# Changing a minibinder against a restriction-modification specificity protein

The target is a type I restriction modification DNA specificity domain-containing protein from Hyphomicrobiales.

Target sequence: MGKMLDKQKNTGLPRKYLRNPNIRWFDVDLSDLQEILVEEKDIHKYELRDGDILICEGGEAGRAAIWKGDSRGIIFQKACHRVRVGPNLDARFFVHRLMFDYFNGGLEDYYTGATIKHFTGQDLARYEIPLPPLDEQKRIAAILDKADQLRQKRRQAIALLDSLTQSIFLEMFGDLVQKGKRSSSSLTVADVGRVQLGRQRAPKYQTGKFTRPYVRVANVYEDRIDLSDVLSMDFDDRDFRDYRLQSGDILLNEGQSTELVGRPAMWRNEIPDCCFQNTLVRFQSDTTKLLPEFALAVFLHYFRTGEFSKISSKTSSVAHLGASRFGRMPFPLPPVSEQTDFVKRAKRVREAKAASTLGDAGSLFSSLQHRAFSGQL

Starting minibinder: MTLKELLEEIRKINPPFEDMLDILEQLIDELRFFSRDKLRQLFKVILGEDDDEIIDAFVDAVKS

Co-folded model of the target and the binder:
Amino acid sequence: MGKMLDKQKNTGLPRKYLRNPNIRWFDVDLSDLQEILVEEKDIHKYELRDGDILICEGGEAGRAAIWKGDSRGIIFQKACHRVRVGPNLDARFFVHRLMFDYFNGGLEDYYTGATIKHFTGQDLARYEIPLPPLDEQKRIAAILDKADQLRQKRRQAIALLDSLTQSIFLEMFGDLVQKGKRSSSSLTVADVGRVQLGRQRAPKYQTGKFTRPYVRVANVYEDRIDLSDVLSMDFDDRDFRDYRLQSGDILLNEGQSTELVGRPAMWRNEIPDCCFQNTLVRFQSDTTKLLPEFALAVFLHYFRTGEFSKISSKTSSVAHLGASRFGRMPFPLPPVSEQTDFVKRAKRVREAKAASTLGDAGSLFSSLQHRAFSGQL
Amino acid sequence: MTLKELLEEIRKINPPFEDMLDILEQLIDELRFFSRDKLRQLFKVILGEDDDEIIDAFVDAVKS
Repeated sequence: MGKMLDKQKNTGLPRKYLRNPNIRWFDVDLSDLQEILVEEKDIHKYELRDGDILICEGGEAGRAAIWKGDSRGIIFQKACHRVRVGPNLDARFFVHRLMFDYFNGGLEDYYTGATIKHFTGQDLARYEIPLPPLDEQKRIAAILDKADQLRQKRRQAIALLDSLTQSIFLEMFGDLVQKGKRSSSSLTVADVGRVQLGRQRAPKYQTGKFTRPYVRVANVYEDRIDLSDVLSMDFDDRDFRDYRLQSGDILLNEGQSTELVGRPAMWRNEIPDCCFQNTLVRFQSDTTKLLPEFALAVFLHYFRTGEFSKISSKTSSVAHLGASRFGRMPFPLPPVSEQTDFVKRAKRVREAKAASTLGDAGSLFSSLQHRAFSGQL
Repeated sequence: MTLKELLEEIRKINPPFEDMLDILEQLIDELRFFSRDKLRQLFKVILGEDDDEIIDAFVDAVKS
């Protein structure tokens, strides 16, 4: 039990204070500070100094940052540890080691508590690390700082590039999309492909004789199919013919939260003979006039701009896309040559991102961490 | 000056970002579809540069 809990009930002047959520790796987040009453006589006990290390006891136990500059009247909660390093320990080296151990399971033997893990002051006091000469510590910290900056810049650049395909779509087809919304003579989704609700599960017809894998709302994310939990049920010969997924099929969430209704992804034959449940709507392009990848881009645009949310039918907790409502939505259908050009550009973006050093940058940082803390750097 | 020519000059000066410059070179034809604001953000991050004249030269090369 820390002194701050007892004092904060009674008196003193309001002071901003740090909590565990304010302590991020190498960064103290000052954007959302709370206040607490502290007596003037006790402020010196909670004063922060340049170079103080702040460590979370709970939450993300072991997460740490370094305080920069004067206290600015900000104090810390008892659930945060303050460490002042001696002359033989570099603060940045220590936080890098702590981060390495945090992400690689090296703190597990130090935690207190079986269910809710804590990195207590006693746990911290017995935390042991190899301590090379101070010059070596500073060199290691400088190398890891640079590697982490490069990793973060690459992550930021890749995140900016994630929107490039959307920008291409809007520049090429934005006017066509807007004209379709305003025109009663526009083609609809049902005009350019087949819209089909998935099969309802009826337990009394489940015999085990015609078992097929199937996907449902839990498997369909934004432009991604999650196969980690695929279920099975009977699809007899007629059901299998009617509900068997084909490569290029687009699956949309039929029932979801308002924010997620209509969320689409393309099926690419990840599981042979897989079917789909009535928590999904399937769209199959008429490939004589509509490329499936272009259709996916239109539906991703509708999802991201809230068009599916606008047309959905809402109960108290669930929004429903509705196969008929979806089928009546306007569909912008440019010439196939323009669709082909878009699909080629989208493929270049996808391939450039996949070939990027994002994975290599992450692997480089992890490799340098391992070399640094095994003495091989 | 084309975007490709600008990137070649940056490679001579700043080798640690070659992987990111490779991505930009692969997407030369597609970058024009970004807004000027998005291009400024992207070039500031990749080049590590905050000088608006330098950044605007890259943005102009894409949009020209």

All structures and binding outcomes here are computed predictions, not measurements.

## The binder's second helix

Q: Characterise the predicted binding outcome of L27I/E30K/K38R.

A: Predicted binding is impaired, and the starting design remains the parent sequence. In the parent, binder Leu27 rests against target Arg348, Val349 and Ala352, binder Glu30 forms salt bridges with target Arg345 and Arg348, and Lys38, in the binder's third helix, hydrogen-bonds to target Ser163. The mutant cannot be placed reliably, so its contacts are unknown. Repulsion between Lys30 and the arginines is plausible, but the changes cannot be separated.

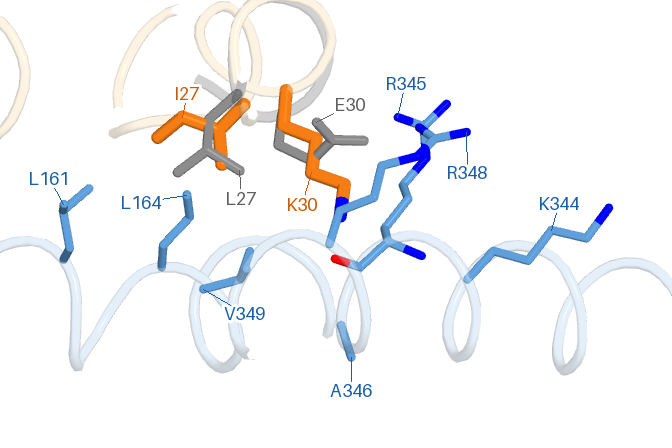
E30K and L27I overlaid on the parent's pose near target Arg345, Arg348 and Val349, with old side chains gray, new ones orange and target residues blue. Here and below, any dashes link polar atoms that lie close in one sampled model; only those that persist from model to model count as bonds in the text.

Q: Is M20V/Q26H expected to bind more strongly than the parent sequence?

A: No; predicted binding roughly matches the parent's, and neither change is kept. Binder Val20 retains methionine's contact with target Arg154 and adds Ile158. Binder His26 retains glutamine's contact with target Ala352 and adds Arg348, while binder Leu24 now meets target Leu161. Extra contacts need not mean a better interface.

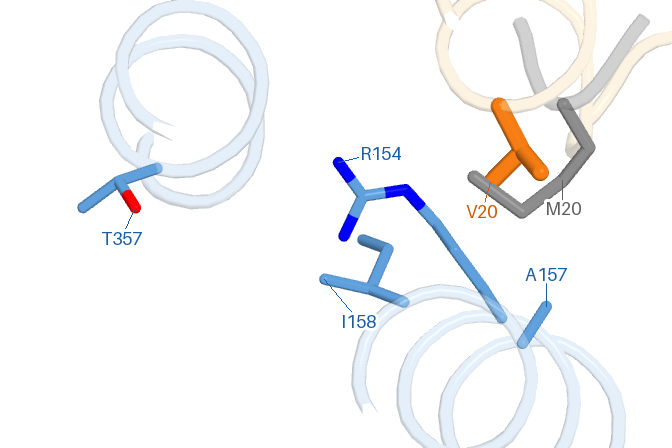
M20V beside target Arg154, Ala157 and Ile158.

## The third helix and its surroundings

Q: Is modelled complex formation favoured or disfavoured by V45I?

A: It is strongly favoured in the prediction, and this mutant becomes the parent sequence. Val45, in the binder's third helix, lies against target Lys153, Gln156 and Ala157. Ile45 keeps only the Lys153 and Gln156 contacts, and binder Gln41 loses its packing against target Leu160. The larger branched side chain may fit the hydrocarbon portions of the target's lysine and glutamine better, although the contacts alone do not explain so large a gain.

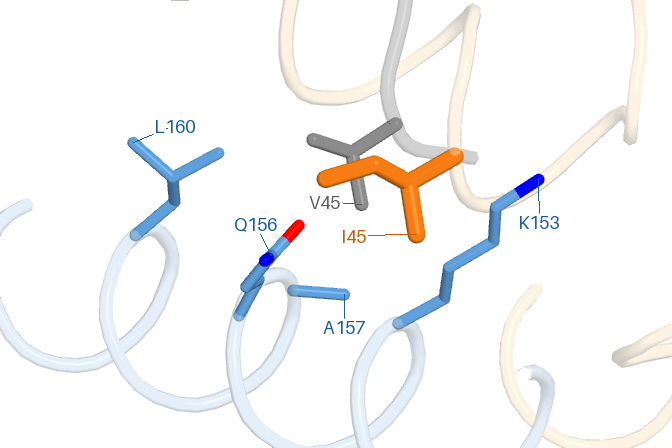
V45I among target Lys153, Gln156, Ala157 and Leu160.

Q: What is the computed binding outcome of L21I/I28K/Q41K?

A: Computed binding is impaired, so the parent stays. Binder positions 21 and 28, in the second helix, have no stable target contact before or after, and position 41 only grazes target Leu160 either way. Elsewhere, binder Leu6, Glu9 and Pro16 gain contacts with target Leu377, Arg371 and Arg154, respectively. Replacing hydrophobic Ile28 with lysine might disturb the binder's own packing, but the contacts identify no cause.

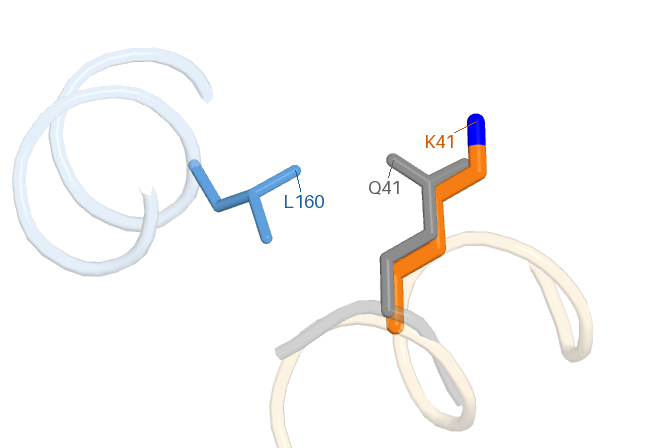
Q41K near target Leu160.

## The arginine patch and the supporting helices

Q: Does L27V bring about stronger predicted binding than that of the parent sequence?

A: No, predicted binding weakens, and the change is set aside. Binder Val27 keeps leucine's contacts with target Arg348 and Val349 but trades Ala352 for Leu164. Binder Met20 gains packing against target Arg154, while binder Phe17 loses target Leu150. Valine's shorter reach and lower helix propensity may be costly in this background.

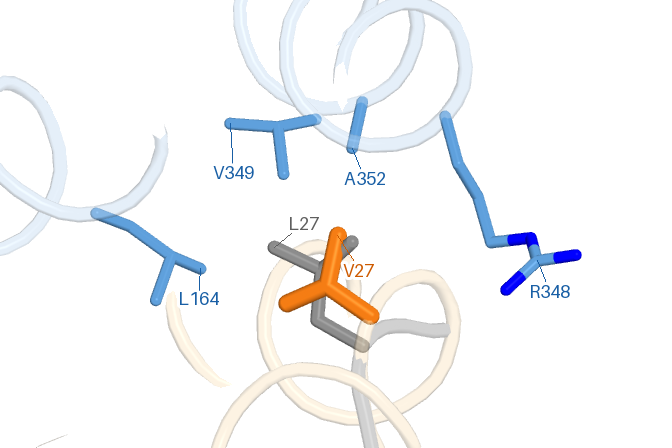
L27V among target Leu164, Arg348, Val349 and Ala352.

Q: Does the prediction favour or disfavour complex formation with F58Y?

A: Formation is predicted to be disfavoured, so the parent is retained. Neither ring at position 58, in the binder's fourth helix, steadily touches the target. Binder Pro16 gains packing against target Leu150 and a backbone hydrogen bond to target Arg154, and binder Lys38 gains a hydrogen bond to target Ser167. These additions leave the decline unexplained.

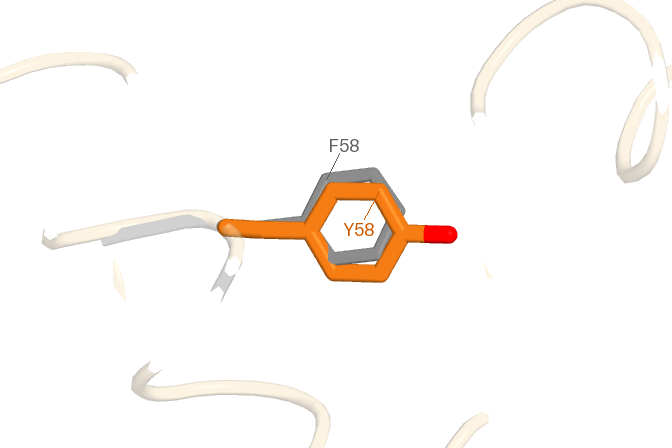
F58Y, with no target residue near enough to draw.

Q: Characterise the modelled binding outcome of E30Q/I45L.

A: Modelled binding is impaired, and both changes are dropped. Neutral binder Gln30 still packs against target Ile168 and Arg345, and trades Arg348 for Val349, but a hydrogen bond to Arg345 replaces glutamate's salt bridges. Binder Leu45 keeps target Gln156 and exchanges Lys153 for Ala157, while binder Phe34 gains target Leu161. The lost charge is a likely contributor, though leucine's different branching could also matter.

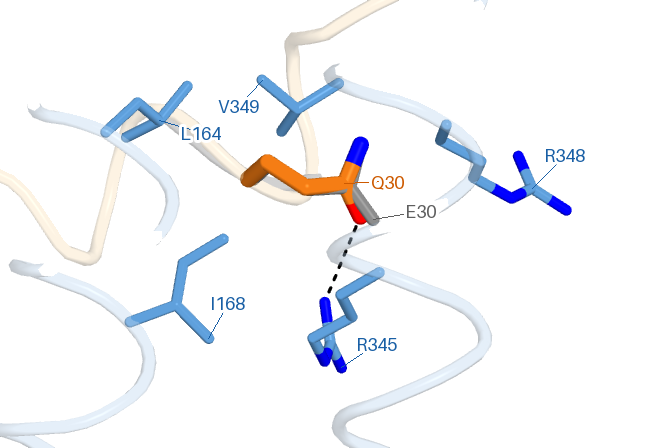
E30Q facing target Ile168, Arg345, Arg348 and Val349.

Q: Is stronger binding predicted for E30Y than for the parent sequence?

A: No, binding is predicted to weaken, so the binder keeps Glu30. Tyrosine lies against target Arg345 and Arg348 but loses the salt bridges and the contact with target Ile168. Binder Phe34 also loses target Ser163 and Ser167. This single change suggests that aromatic packing cannot replace a negative charge beside these arginines.

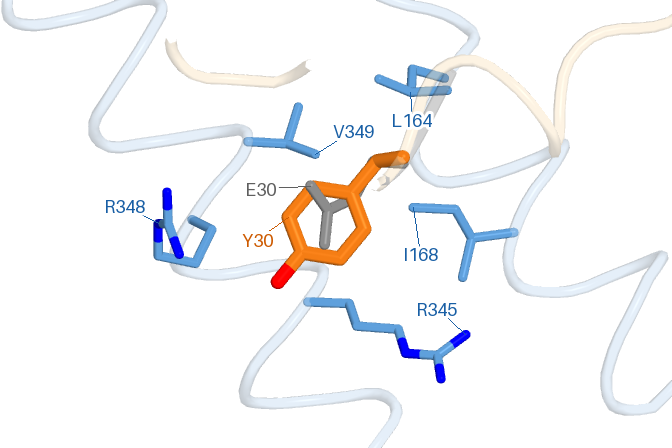
E30Y near target Ile168, Arg345 and Arg348.

Q: Is computed complex formation favoured or disfavoured by I10G/L27V/Q41K?

A: Computed formation is favoured, and all three changes enter the parent sequence. Position 10, in the binder's first helix, has no lasting target contact as isoleucine or glycine, and binder Lys41 skims target Leu160 as glutamine does. Binder Val27 again trades target Ala352 for Leu164. Target Arg154 gains a backbone hydrogen bond with binder Pro16 and packing with binder Met20, while binder Glu30 reaches target Val349. Since L27V alone does worse on the same parent, one or both companions presumably make the difference, perhaps by adjusting how the helices sit.

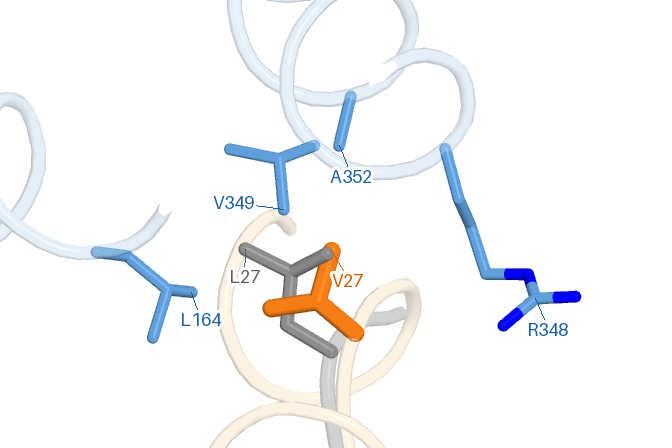
L27V beside target Leu164, Arg348, Val349 and Ala352.

Q: What binding outcome is expected from E30F/F33K?

A: Predicted binding is greatly impaired, and the parent stands. In the parent, binder Glu30 pairs with target Arg345 and Arg348, while binder Phe33, a turn along the same helix, covers target Ile168, Glu171 and Arg345. No dependable arrangement emerges for the mutant complex. Removing an acid and swapping a packed ring for a positive charge probably suits this basic patch poorly, though neither change is tested alone.

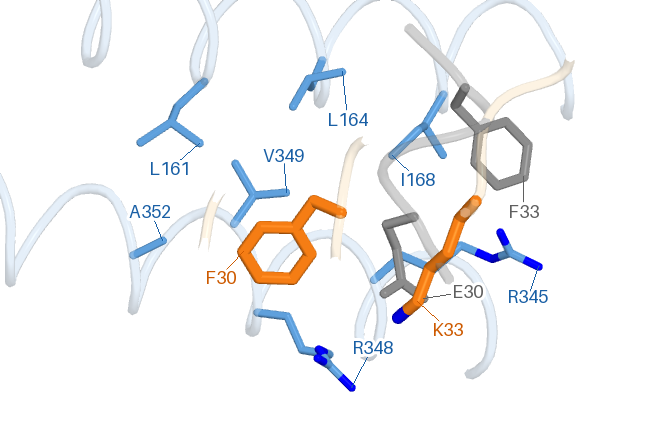
E30F and F33K near target Leu164, Ile168, Arg345 and Arg348.

## Along the target helix from Leu150 to Leu164

Q: Does I46V/F58Y give stronger modelled binding than the parent sequence?

A: Yes, stronger binding is predicted, and both changes are carried forward. Position 46, in the binder's third helix, only brushes target Ala157 before and after, and binder position 58 still makes no steady target contact. The contacts do not explain the gain. F58Y alone does worse on an earlier parent, but the background differs, so I46V cannot take sole credit.

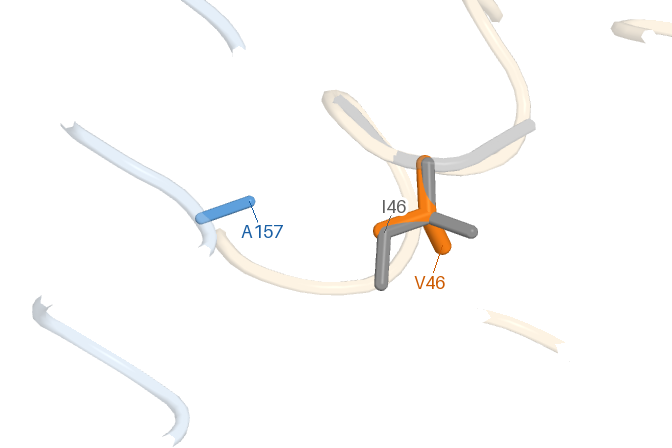
I46V near target Ala157.

Q: Is L31F predicted to favour or disfavour complex formation?

A: Neither; predicted formation is about the same, and Leu31 stays. This leucine in the binder's second helix has no consistent target contact, whereas phenylalanine reaches target Leu161 and Leu164. Meanwhile, binder Val27 shifts from target Leu164 and Val349 to Arg348 and Ala352, and binder Glu30 loses packing against target Arg348. The ring's new contacts may be offset by the rearrangement of its neighbours.

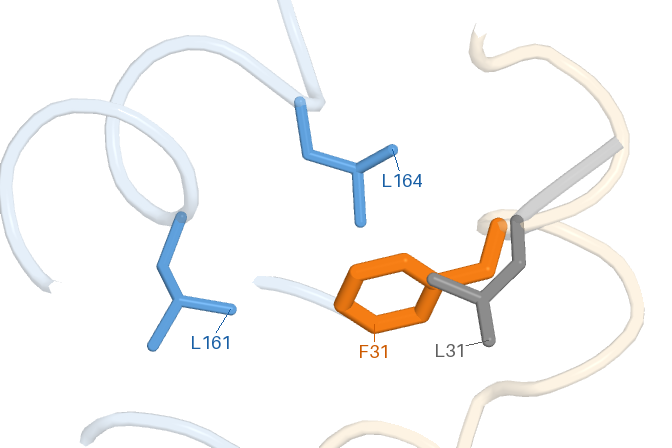
L31F beside target Leu161 and Leu164.

Q: Characterise the computed binding outcome of F17W.

A: Computed binding is impaired, so Phe17 remains. In this binder loop, either ring contacts target Leu150, Lys153 and Arg154. The bulkier indole may fit less comfortably, but the unchanged partners offer no clear explanation.

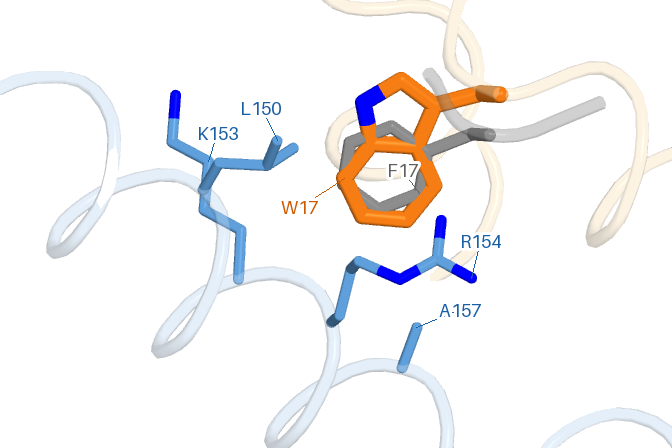
F17W among target Leu150, Lys153, Arg154 and Ala157.

## The salt bridges

Q: Is D19N/E30F/V46F expected to bind more strongly than the parent sequence?

A: No, predicted binding weakens greatly, and the mutant is discarded. Binder Asp19, in the second helix, forms a salt bridge with target Arg154, which Asn19 hardly reaches. Binder Phe30 keeps glutamate's packing partners and adds target Leu164, but cannot form salt bridges. Binder Phe46 packs against target Ala157, which valine only brushes.

Elsewhere, binder Pro16 and Phe17 lose target Arg154, and binder Met20 loses target Ala157. New contacts, including a salt bridge from binder Asp29 to target Arg348, apparently do not compensate. Losing both acids is a plausible cause, though the share of each change is unknown.

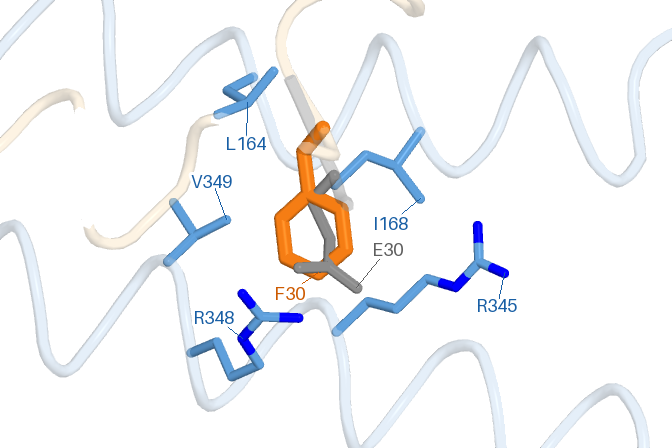
E30F among target Leu164, Ile168, Arg345, Arg348 and Val349.

Q: On the current parent sequence, is modelled complex formation favoured or disfavoured by E30Y?

A: Modelled formation is disfavoured, and Glu30 is retained. Binder Tyr30 preserves packing against target Ile168, Arg345, Arg348 and Val349, but offers a hydrogen bond to Arg348 in place of the salt bridges. Binder Phe33 gains target Ser167, and binder Phe34 loses target Ser163. With position 30's packing partners intact, the missing charge is the likeliest explanation.

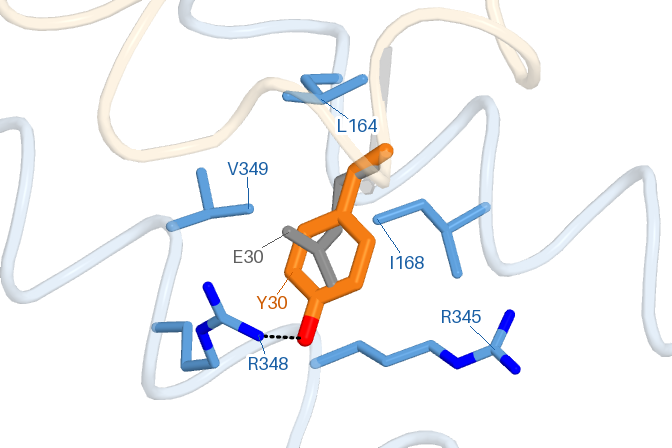
E30Y facing target Ile168, Arg345, Arg348 and Val349.

## The whole interface

The best design carries I10G/L27V/Q41K/V45I/I46V/F58Y. Its interface is confidently modelled, and its predicted binding is far better than the starting design's.

Final sequence: MTLKELLEEGRKINPPFEDMLDILEQVIDELRFFSRDKLRKLFKIVLGEDDDEIIDAYVDAVKS

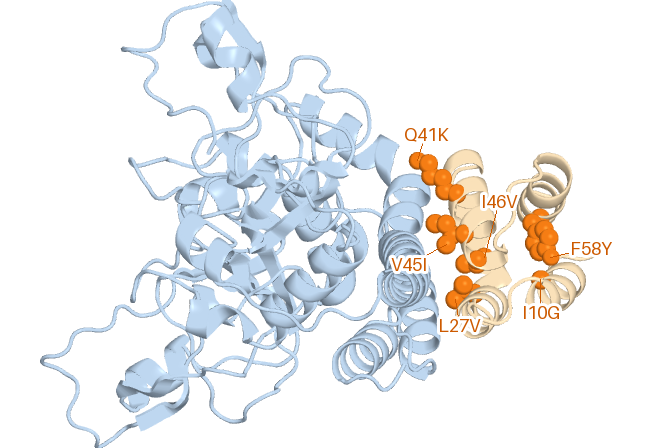
The final complex, with the target pale blue, the binder pale orange and side chains that differ from the start as orange spheres.

The predictions favour a binder with hydrophobic packing flanked by acids. Binder Glu30, facing target Arg345 and Arg348, has the strongest support, since every mutant replacing it does worse. Binder Asp19 pairs with target Arg154, though it is never changed alone. The binder's Phe17, Met20, Ile23, Val27, Phe33, Phe34, Leu42 and Ile45 supply most of the packing, while its Pro16 backbone and Lys38 add hydrogen bonds.

Single changes favour isoleucine over valine at binder position 45 and phenylalanine over tryptophan at 17. Val27 and Tyr58 appear in improved designs only alongside other changes, so neither is a general recommendation. The predictions argue against neutral or positive side chains at binder position 30, and against adding bulk merely to collect contacts.